Substitutions in a minibinder against Helicobacter BioV

The surface that the binder covered on Helicobacter BioV, a pimelyl-ACP methyl ester esterase, was largely helical and bordered by loops, with nonpolar side chains lying among lysines and polar groups.

Target sequence: MVGRYFSGFGFQGEAWLFEWILKPCGLYDVAGFSYGAICALEYIYGQVKQGKRTQRLILIAPCMLAHKSQAFKNLQLKAYQQNPQAYMQAFFEKIGWNALLAQDPSLARYAHLGSLQDLQTLLNYHYDPQKLEFLCDQGVRLEVFIGLEDAIMDAKALCAFFRDYGCVWQFKGANHLLIKAKK

Starting binder sequence: MEVPEKEEAKIELLIVLEELKEELGGDPDTMVELFDIMREVALEGDPEAIEEIIEALREFLREVKEERERQ

Folding the sequences together gives this model.
């Protein structure tokens, strides 16, 4: 049982999606999905700074979008502000969530509208190399899970960035949810 | 024939979206789908909301054109 899990943008209670990753985790492991990867990193950094026991940081399809232009970011924020429901429907389509909903509509209970401020954080967060190096120096093991067909994130850029700080698992054919499309 | 102010804003939005789509080569990864979504989002808004979206799209279009010219 993972000690702490942070949900992705637009989700609440969805950790079961990643049980195959989280099942071997223990009390001192921290995990985050997508936007939740940002939250997980900041959380475990604070824990280690306080001298609390930690073991692994698990990042599932982490969001890394700070390099996008200000115009791109402003466009996302204005669209979300004007109609957050329509924005999330499109987001859910791109990440592969709607395919799961088509098979089991009860999964809609895991959808949770995020705040505009959360979206601002997601778009602008810079993963601080000094924080990651500090975590490594303190013995925290970084494990990153990336789908190579992720429609939201540049999988190659994610791999190149995180490989200096820990283990990076790459999943051929997998989307943002780490699910392979049926053939 | 009189075109309402809101209808004029919608027409302008569609024009800007087509210009951006052409600049990006018609089928850029995530950008084409985002533009379709932006069209749906804006069409439910009042004229001021639609104009804000148009301004953001024109700013992005300028950036795309500048990036291409640097190559």
């Amino acid at each position: 049982m993972v000690g702490r899990y942070f949900s992705g943008f637009g989700f609440q209670g969805e950790a079961w999606l990643f049980e195959w990753i989280l099942k071997p985790c223990g009390l001192y492991d921290v995990a985050g999905f997508s936007y939740g990867a940002i939250c997980a990193l900041e959380y475990i950094y604070g824990q280690v700074k306080q001298g609390k026991r930690t073991q692994r940081l698990i990042l599932i399809a982490p969001c890394m979008l700070a390099h996008k232009s200000q115009a791109f970011k402003n466009l996302q924020l204005k669209a979300y502000q004007q109609n957050p429901q329509a924005y999330m429907q499109a987001f859910f389509e791109k990440i592969g969530w709607n395919a799961l909903l088509a098979q089991d509509p009860s999964l809609a209970r895991y959808a949770h509208l995020g705040s505009l401020q959360d979206l601002q954080t997601l778009l602008n967060y810079h993963y601080d190399p000094q924080k990651l190096e500090f975590l490594c120096d303190q013995g925290v093991r970084l494990e990153v899970f990336i789908g190579l067909e992720d429609a939201i994130m540049d999988a190659k850029a994610l791999c190149a960035f995180f490989r200096d700080y820990g283990c990076v698992w790459q999943f051929k054919g997998a989307n943002h949810l780490l699910i392979k499309a049926k053939k | 024939m009189e075109v309402p102010e809101k209808e004029e804003a919608k027409i302008e939005l569609l024009i800007v979206l087509e210009e951006l789509k052409e600049e990006l080569g018609g089928d850029p990864d995530t950008m084409v789908e985002l533009f379709d979504i932006m069209r749906e989002v804006a069409l439910e808004g009042d004229p001021e909301a639609i104009e804000e979206i148009i301004e953001a799209l024109r700013e992005f279009l300028r950036e795309v054109k500048e990036e291409r010219e640097r190559q």

The 71-residue minibinder met this surface with its second and third helices. All structures were predicted, and every binding outcome was computed from them rather than measured. Each candidate carried substitutions in the binder and was compared with the parent sequence, the best design up to that point.

The first candidate, Glu59Lys, reversed a charge on helix 3, where the glutamate only grazed the target's Ala71 and Asn74. Predicted affinity decreased. The complex could not be modelled reliably, and such faint original contacts did little to explain why.

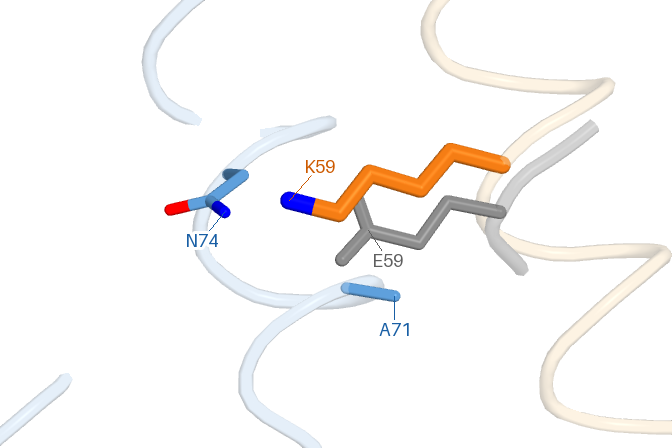
Glu59Lys near the target's Ala71 and Asn74, with the old side chain gray, the new one orange and target residues blue. Only one of the repeated predictions is pictured each time, with dashes for its possible hydrogen bonds; the text follows the consensus of the predictions, so the two can differ.

One turn along, Glu63Lys replaced a glutamate that hydrogen-bonded to the target's Ser69 and rested against Ala71. The predicted effect was negative, and the binder's placement became uncertain. Lysine cannot accept a hydrogen bond through its side chain, which may have mattered here.

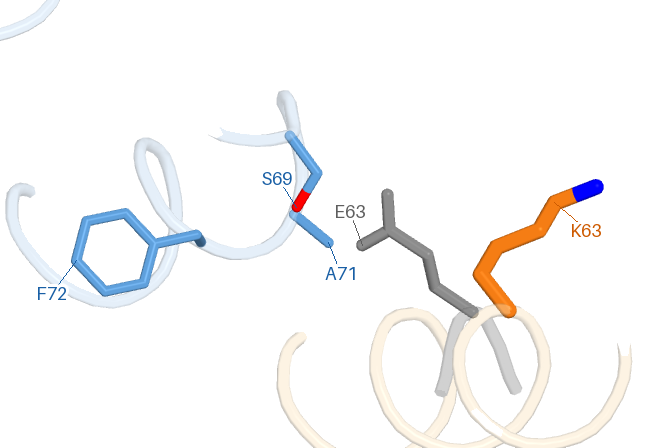
Glu63Lys, overlaid on the parent's pose, with the target's Ser69, Ala71 and Phe72.

Glu59Arg returned to the glutamate beside the target's Ala71 and Asn74. Predicted affinity fell, with no dependable binding geometry. Since lysine had also failed, positive charge may have been unwelcome near the target's Lys78.

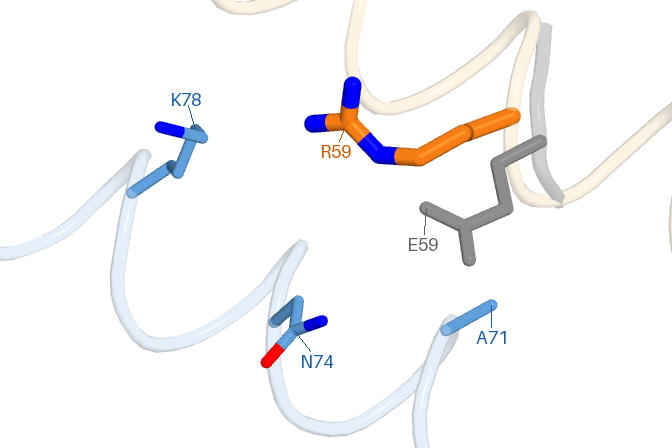
Glu59Arg with the target's Ala71, Asn74 and Lys78.

The next candidate combined Glu33Arg, Glu52Ile and Ile53Phe. Glu33 had formed a salt bridge with the target's Lys94, Glu52 had brushed Lys78 and Gln82, and Ile53 had lain against Lys78. Together they had a negative predicted effect, leaving the complex poorly defined. Arginine might have repelled Lys94, but no substitution could be singled out.

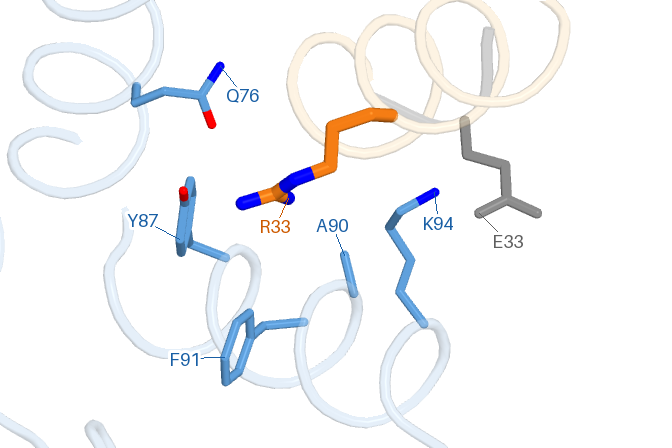
Glu33Arg, overlaid on the parent's pose, near the target's Tyr87, Phe91 and Lys94.

Glu33Asp, Ile37Lys and Leu57Pro altered the salt bridge to the target's Lys94, the isoleucine against its Tyr87 and Ala90, and the leucine against its Leu75. Predicted affinity dropped, and no trustworthy arrangement emerged. Burying a lysine or breaking helix 3 with proline could each have been responsible.

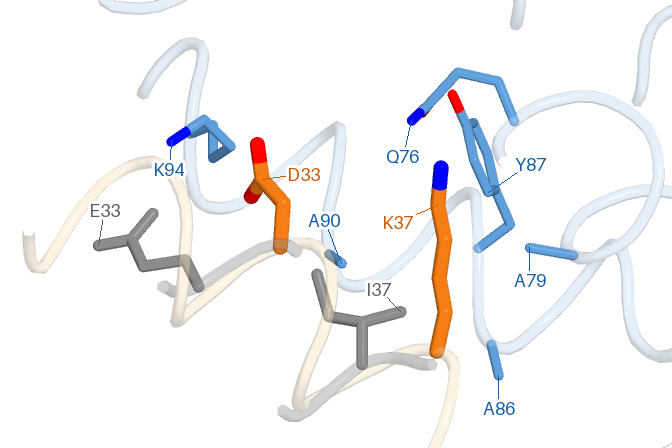
Ile37Lys and Glu33Asp, overlaid on the parent's pose, near the target's Tyr87, Ala90 and Lys94.

Glu63Tyr put an aromatic ring in place of the glutamate touching the target's Ser69 and Ala71. The predicted effect was negative, with the binder's position unresolved. Neither tyrosine nor lysine had served here, suggesting that the carboxylate suited Ser69.

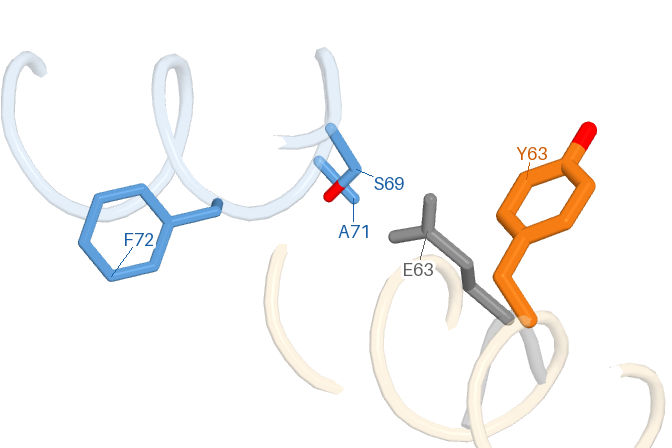
Glu63Tyr, overlaid on the parent's pose, with the target's Ser69, Ala71 and Phe72.

Leu57Arg changed only the leucine that met the target's Leu75. Predicted affinity decreased, and the model gave no reliable contacts. Like the earlier proline, arginine was probably a poor replacement for a helical leucine in nonpolar surroundings.

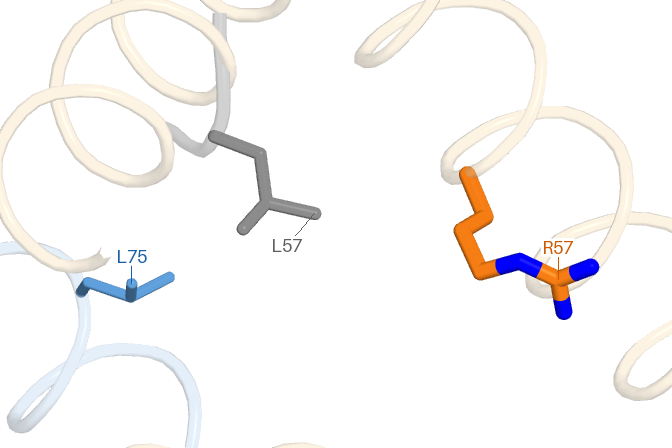
Leu57Arg, overlaid on the parent's pose, with the target's Leu75.

Ile53Tyr and Phe60Ile came together, replacing an isoleucine against the target's Lys78 and a ring against its Ala71 and Phe72. The pair lowered predicted affinity and left the docking in doubt. Added bulk at binder position 53 or lost aromatic packing at 60 may have spoiled the fit.

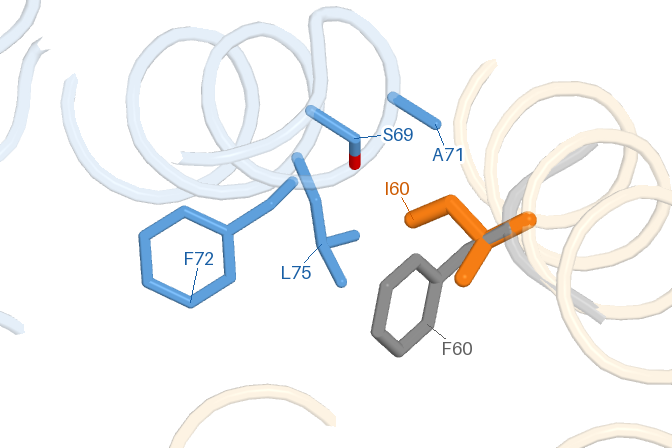
Phe60Ile, overlaid on the parent's pose, near the target's Ala71, Phe72 and Leu75.

Glu33Asn, Glu40Val and Val41Ala all lay on helix 2. Glu33 had paired with the target's Lys94, Glu40 had lacked a stable contact, and Val41 had touched Ala79, Gln82 and Asn83. Predicted affinity increased, and this candidate became the parent sequence.

Asn33 contacted the target's Lys94 and Ala151, hydrogen-bonding to the lysine and to the alanine's backbone. Val40 reached Ala90, and Ala41 met Ala79 and Tyr87. The binder also shifted: its Thr30 and Met31 gained the target's Met153 and Lys68, respectively, and its Leu34 formed a backbone hydrogen bond to Gln76. Smaller, neutral side chains may have let the helix settle closer, though their separate contributions were unknown.

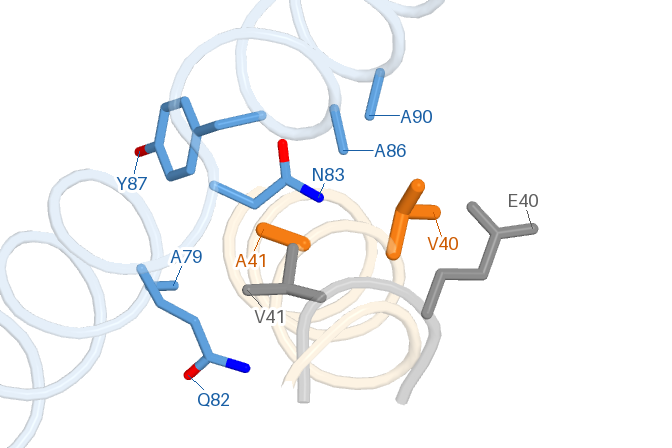
Val41Ala and Glu40Val with the target's Ala79, Tyr87 and Ala90.

Leu34Tyr and Met38Val followed. Leu34 had touched the target's Phe72 and Ile152 besides bonding to Gln76, while Met38 had covered Leu75 and Ala79. The predicted effect was positive, and both were carried forward.

Tyr34 lay among the target's Leu65, Phe72, Gln76 and Ile152 and hydrogen-bonded to the Ile152 backbone, while Val38 kept the methionine's partners. Elsewhere, the binder's Ala49 backbone and Glu52 gained hydrogen bonds to Gln82, its Ala41 traded Ala79 for Ala86, and its Phe35 lost Phe72. Tyrosine plausibly supplied both packing and a polar anchor, but was never tested apart from the valine.

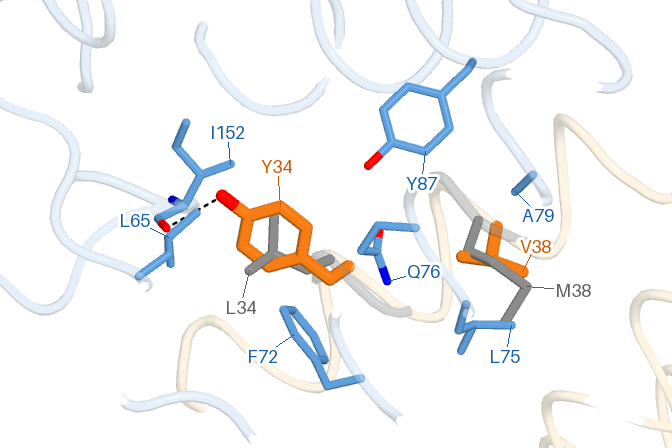
Leu34Tyr and Met38Val with the target's Leu65, Phe72, Leu75, Ala79 and Ile152.

Glu52Val replaced the glutamate now hydrogen-bonded to the target's Gln82. Predicted affinity rose, so the valine joined the parent sequence. It nestled against the target's Lys78 and Gln82, although the binder's Ala49 lost its hydrogen bond and Ile53 left Lys78. Covering the carbon-rich stems of these polar side chains apparently outweighed exposed hydrogen bonds, which must compete with water.

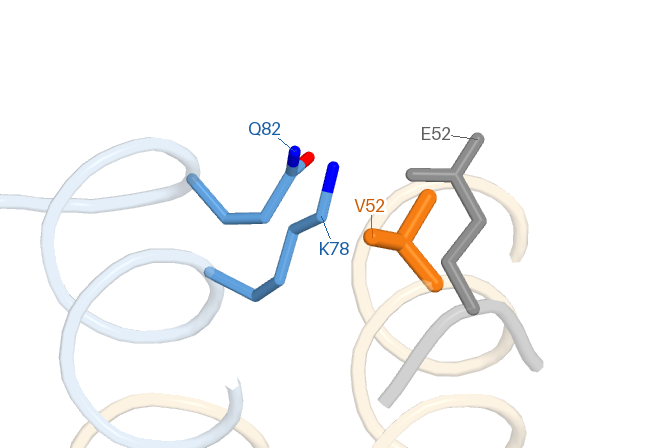
Glu52Val with the target's Lys78 and Gln82.

Phe35Leu trimmed a ring that leaned on the target's Leu75. The predicted effect was positive, and the substitution was kept. Leu35 scarcely reached Leu75, so the contacts did not explain the gain.

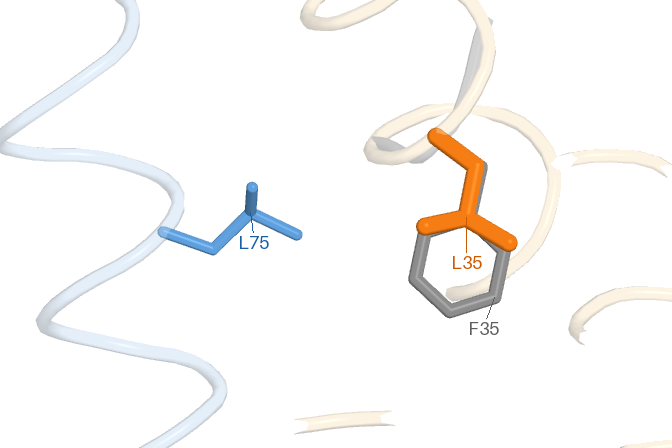
Phe35Leu with the target's Leu75.

Thr30Val and Met31Glu changed a threonine against the target's Ala151, Ile152 and Met153 and a methionine against its Lys68 and Phe72. Predicted affinity was essentially unchanged, and the parent sequence stayed. Val30 exchanged Ala151 for Asp154, while Glu31 kept the methionine's partners and added a salt bridge to Lys68. The cost of stripping water from the charges may have offset that bridge.

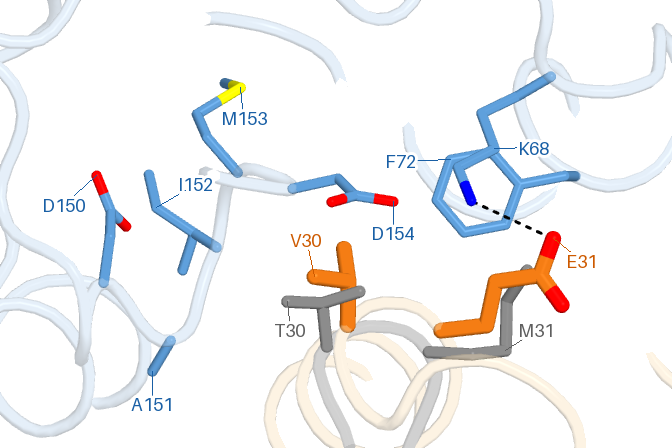
Thr30Val and Met31Glu with the target's Lys68, Phe72 and Ala151 to Asp154.

Another candidate joined Gly45Ala, Ile53Met and Phe60Asn. Gly45, in a loop, had skimmed the target's Asn83, Ile53 now touched Ala79 and Gln82, and Phe60 covered Ala71 and Phe72. Predicted affinity decreased sharply.

Ala45 reached the target's Gln82, Met53 added Leu75 and Lys78, and Asn60 hydrogen-bonded to Ser69 and kept Ala71 but lost Phe72. The binder's Val40 gained Ala86, but its Tyr34 lost the bond to Ile152, Thr30 left Ala151, and Val52 left Gln82. Removing the ring was a plausible cause, as in the Phe60Ile candidate, though neither isolated it.

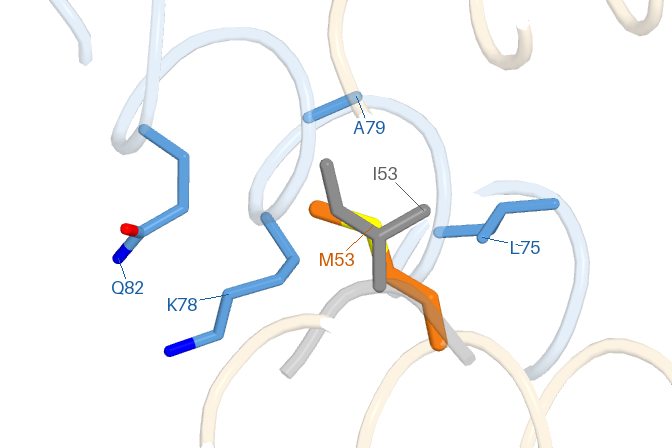
Ile53Met with the target's Leu75, Lys78, Ala79 and Gln82.

Thr30Val was then paired with Ala49Ser, altering the threonine against the target's Ala151, Ile152 and Met153 and an alanine against its Gln82. The predicted effect was neutral, and neither was adopted. Val30 lost Ala151, while Ser49 stayed against Gln82 and added a hydrogen bond. These small changes may have cancelled or simply mattered little.

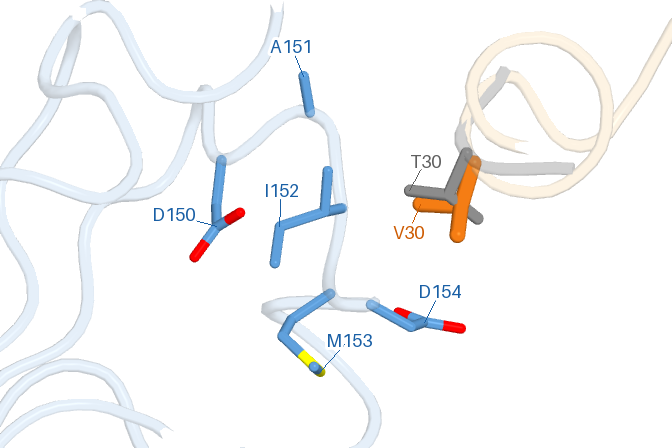
Thr30Val with the target's loop from Asp150 to Asp154.

The best design carried Glu33Asn, Leu34Tyr, Phe35Leu, Met38Val, Glu40Val, Val41Ala and Glu52Val. Its predicted affinity was far above that of the starting binder, and its interface was modelled with confidence.

Final binder sequence: MEVPEKEEAKIELLIVLEELKEELGGDPDTMVNYLDIVRVAALEGDPEAIEVIIEALREFLREVKEERERQ

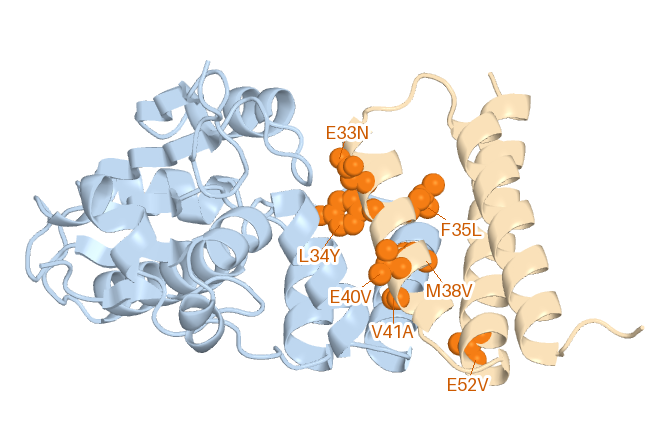
The final complex, with the target pale blue, the binder pale orange and side chains differing from the start as orange spheres.

On helix 2, the predictions favored a design with neutral, polar Asn33 and aromatic Tyr34 bonding to the target's backbone at Ala151 and Ile152, and with Asp36 forming a salt bridge to Lys94. Nonpolar Ile37 and compact Val38, Val40 and Ala41 covered the target surface from Leu75 to Phe91, while leucine was preferred to phenylalanine at binder position 35. Several of these preferences rested on combined substitutions.

On helix 3, the predictions favored nonpolar Val52 against the target's Lys78 and Gln82, Leu57 against its Leu75, and acidic Glu63 beside its Ser69. They disfavored positive charge at binder positions 57, 59 and 63 and, less conclusively, replacing Ile37, Ile53 or aromatic Phe60. Candidates adding polar bonds at binder positions 31 and 49 brought no predicted gain.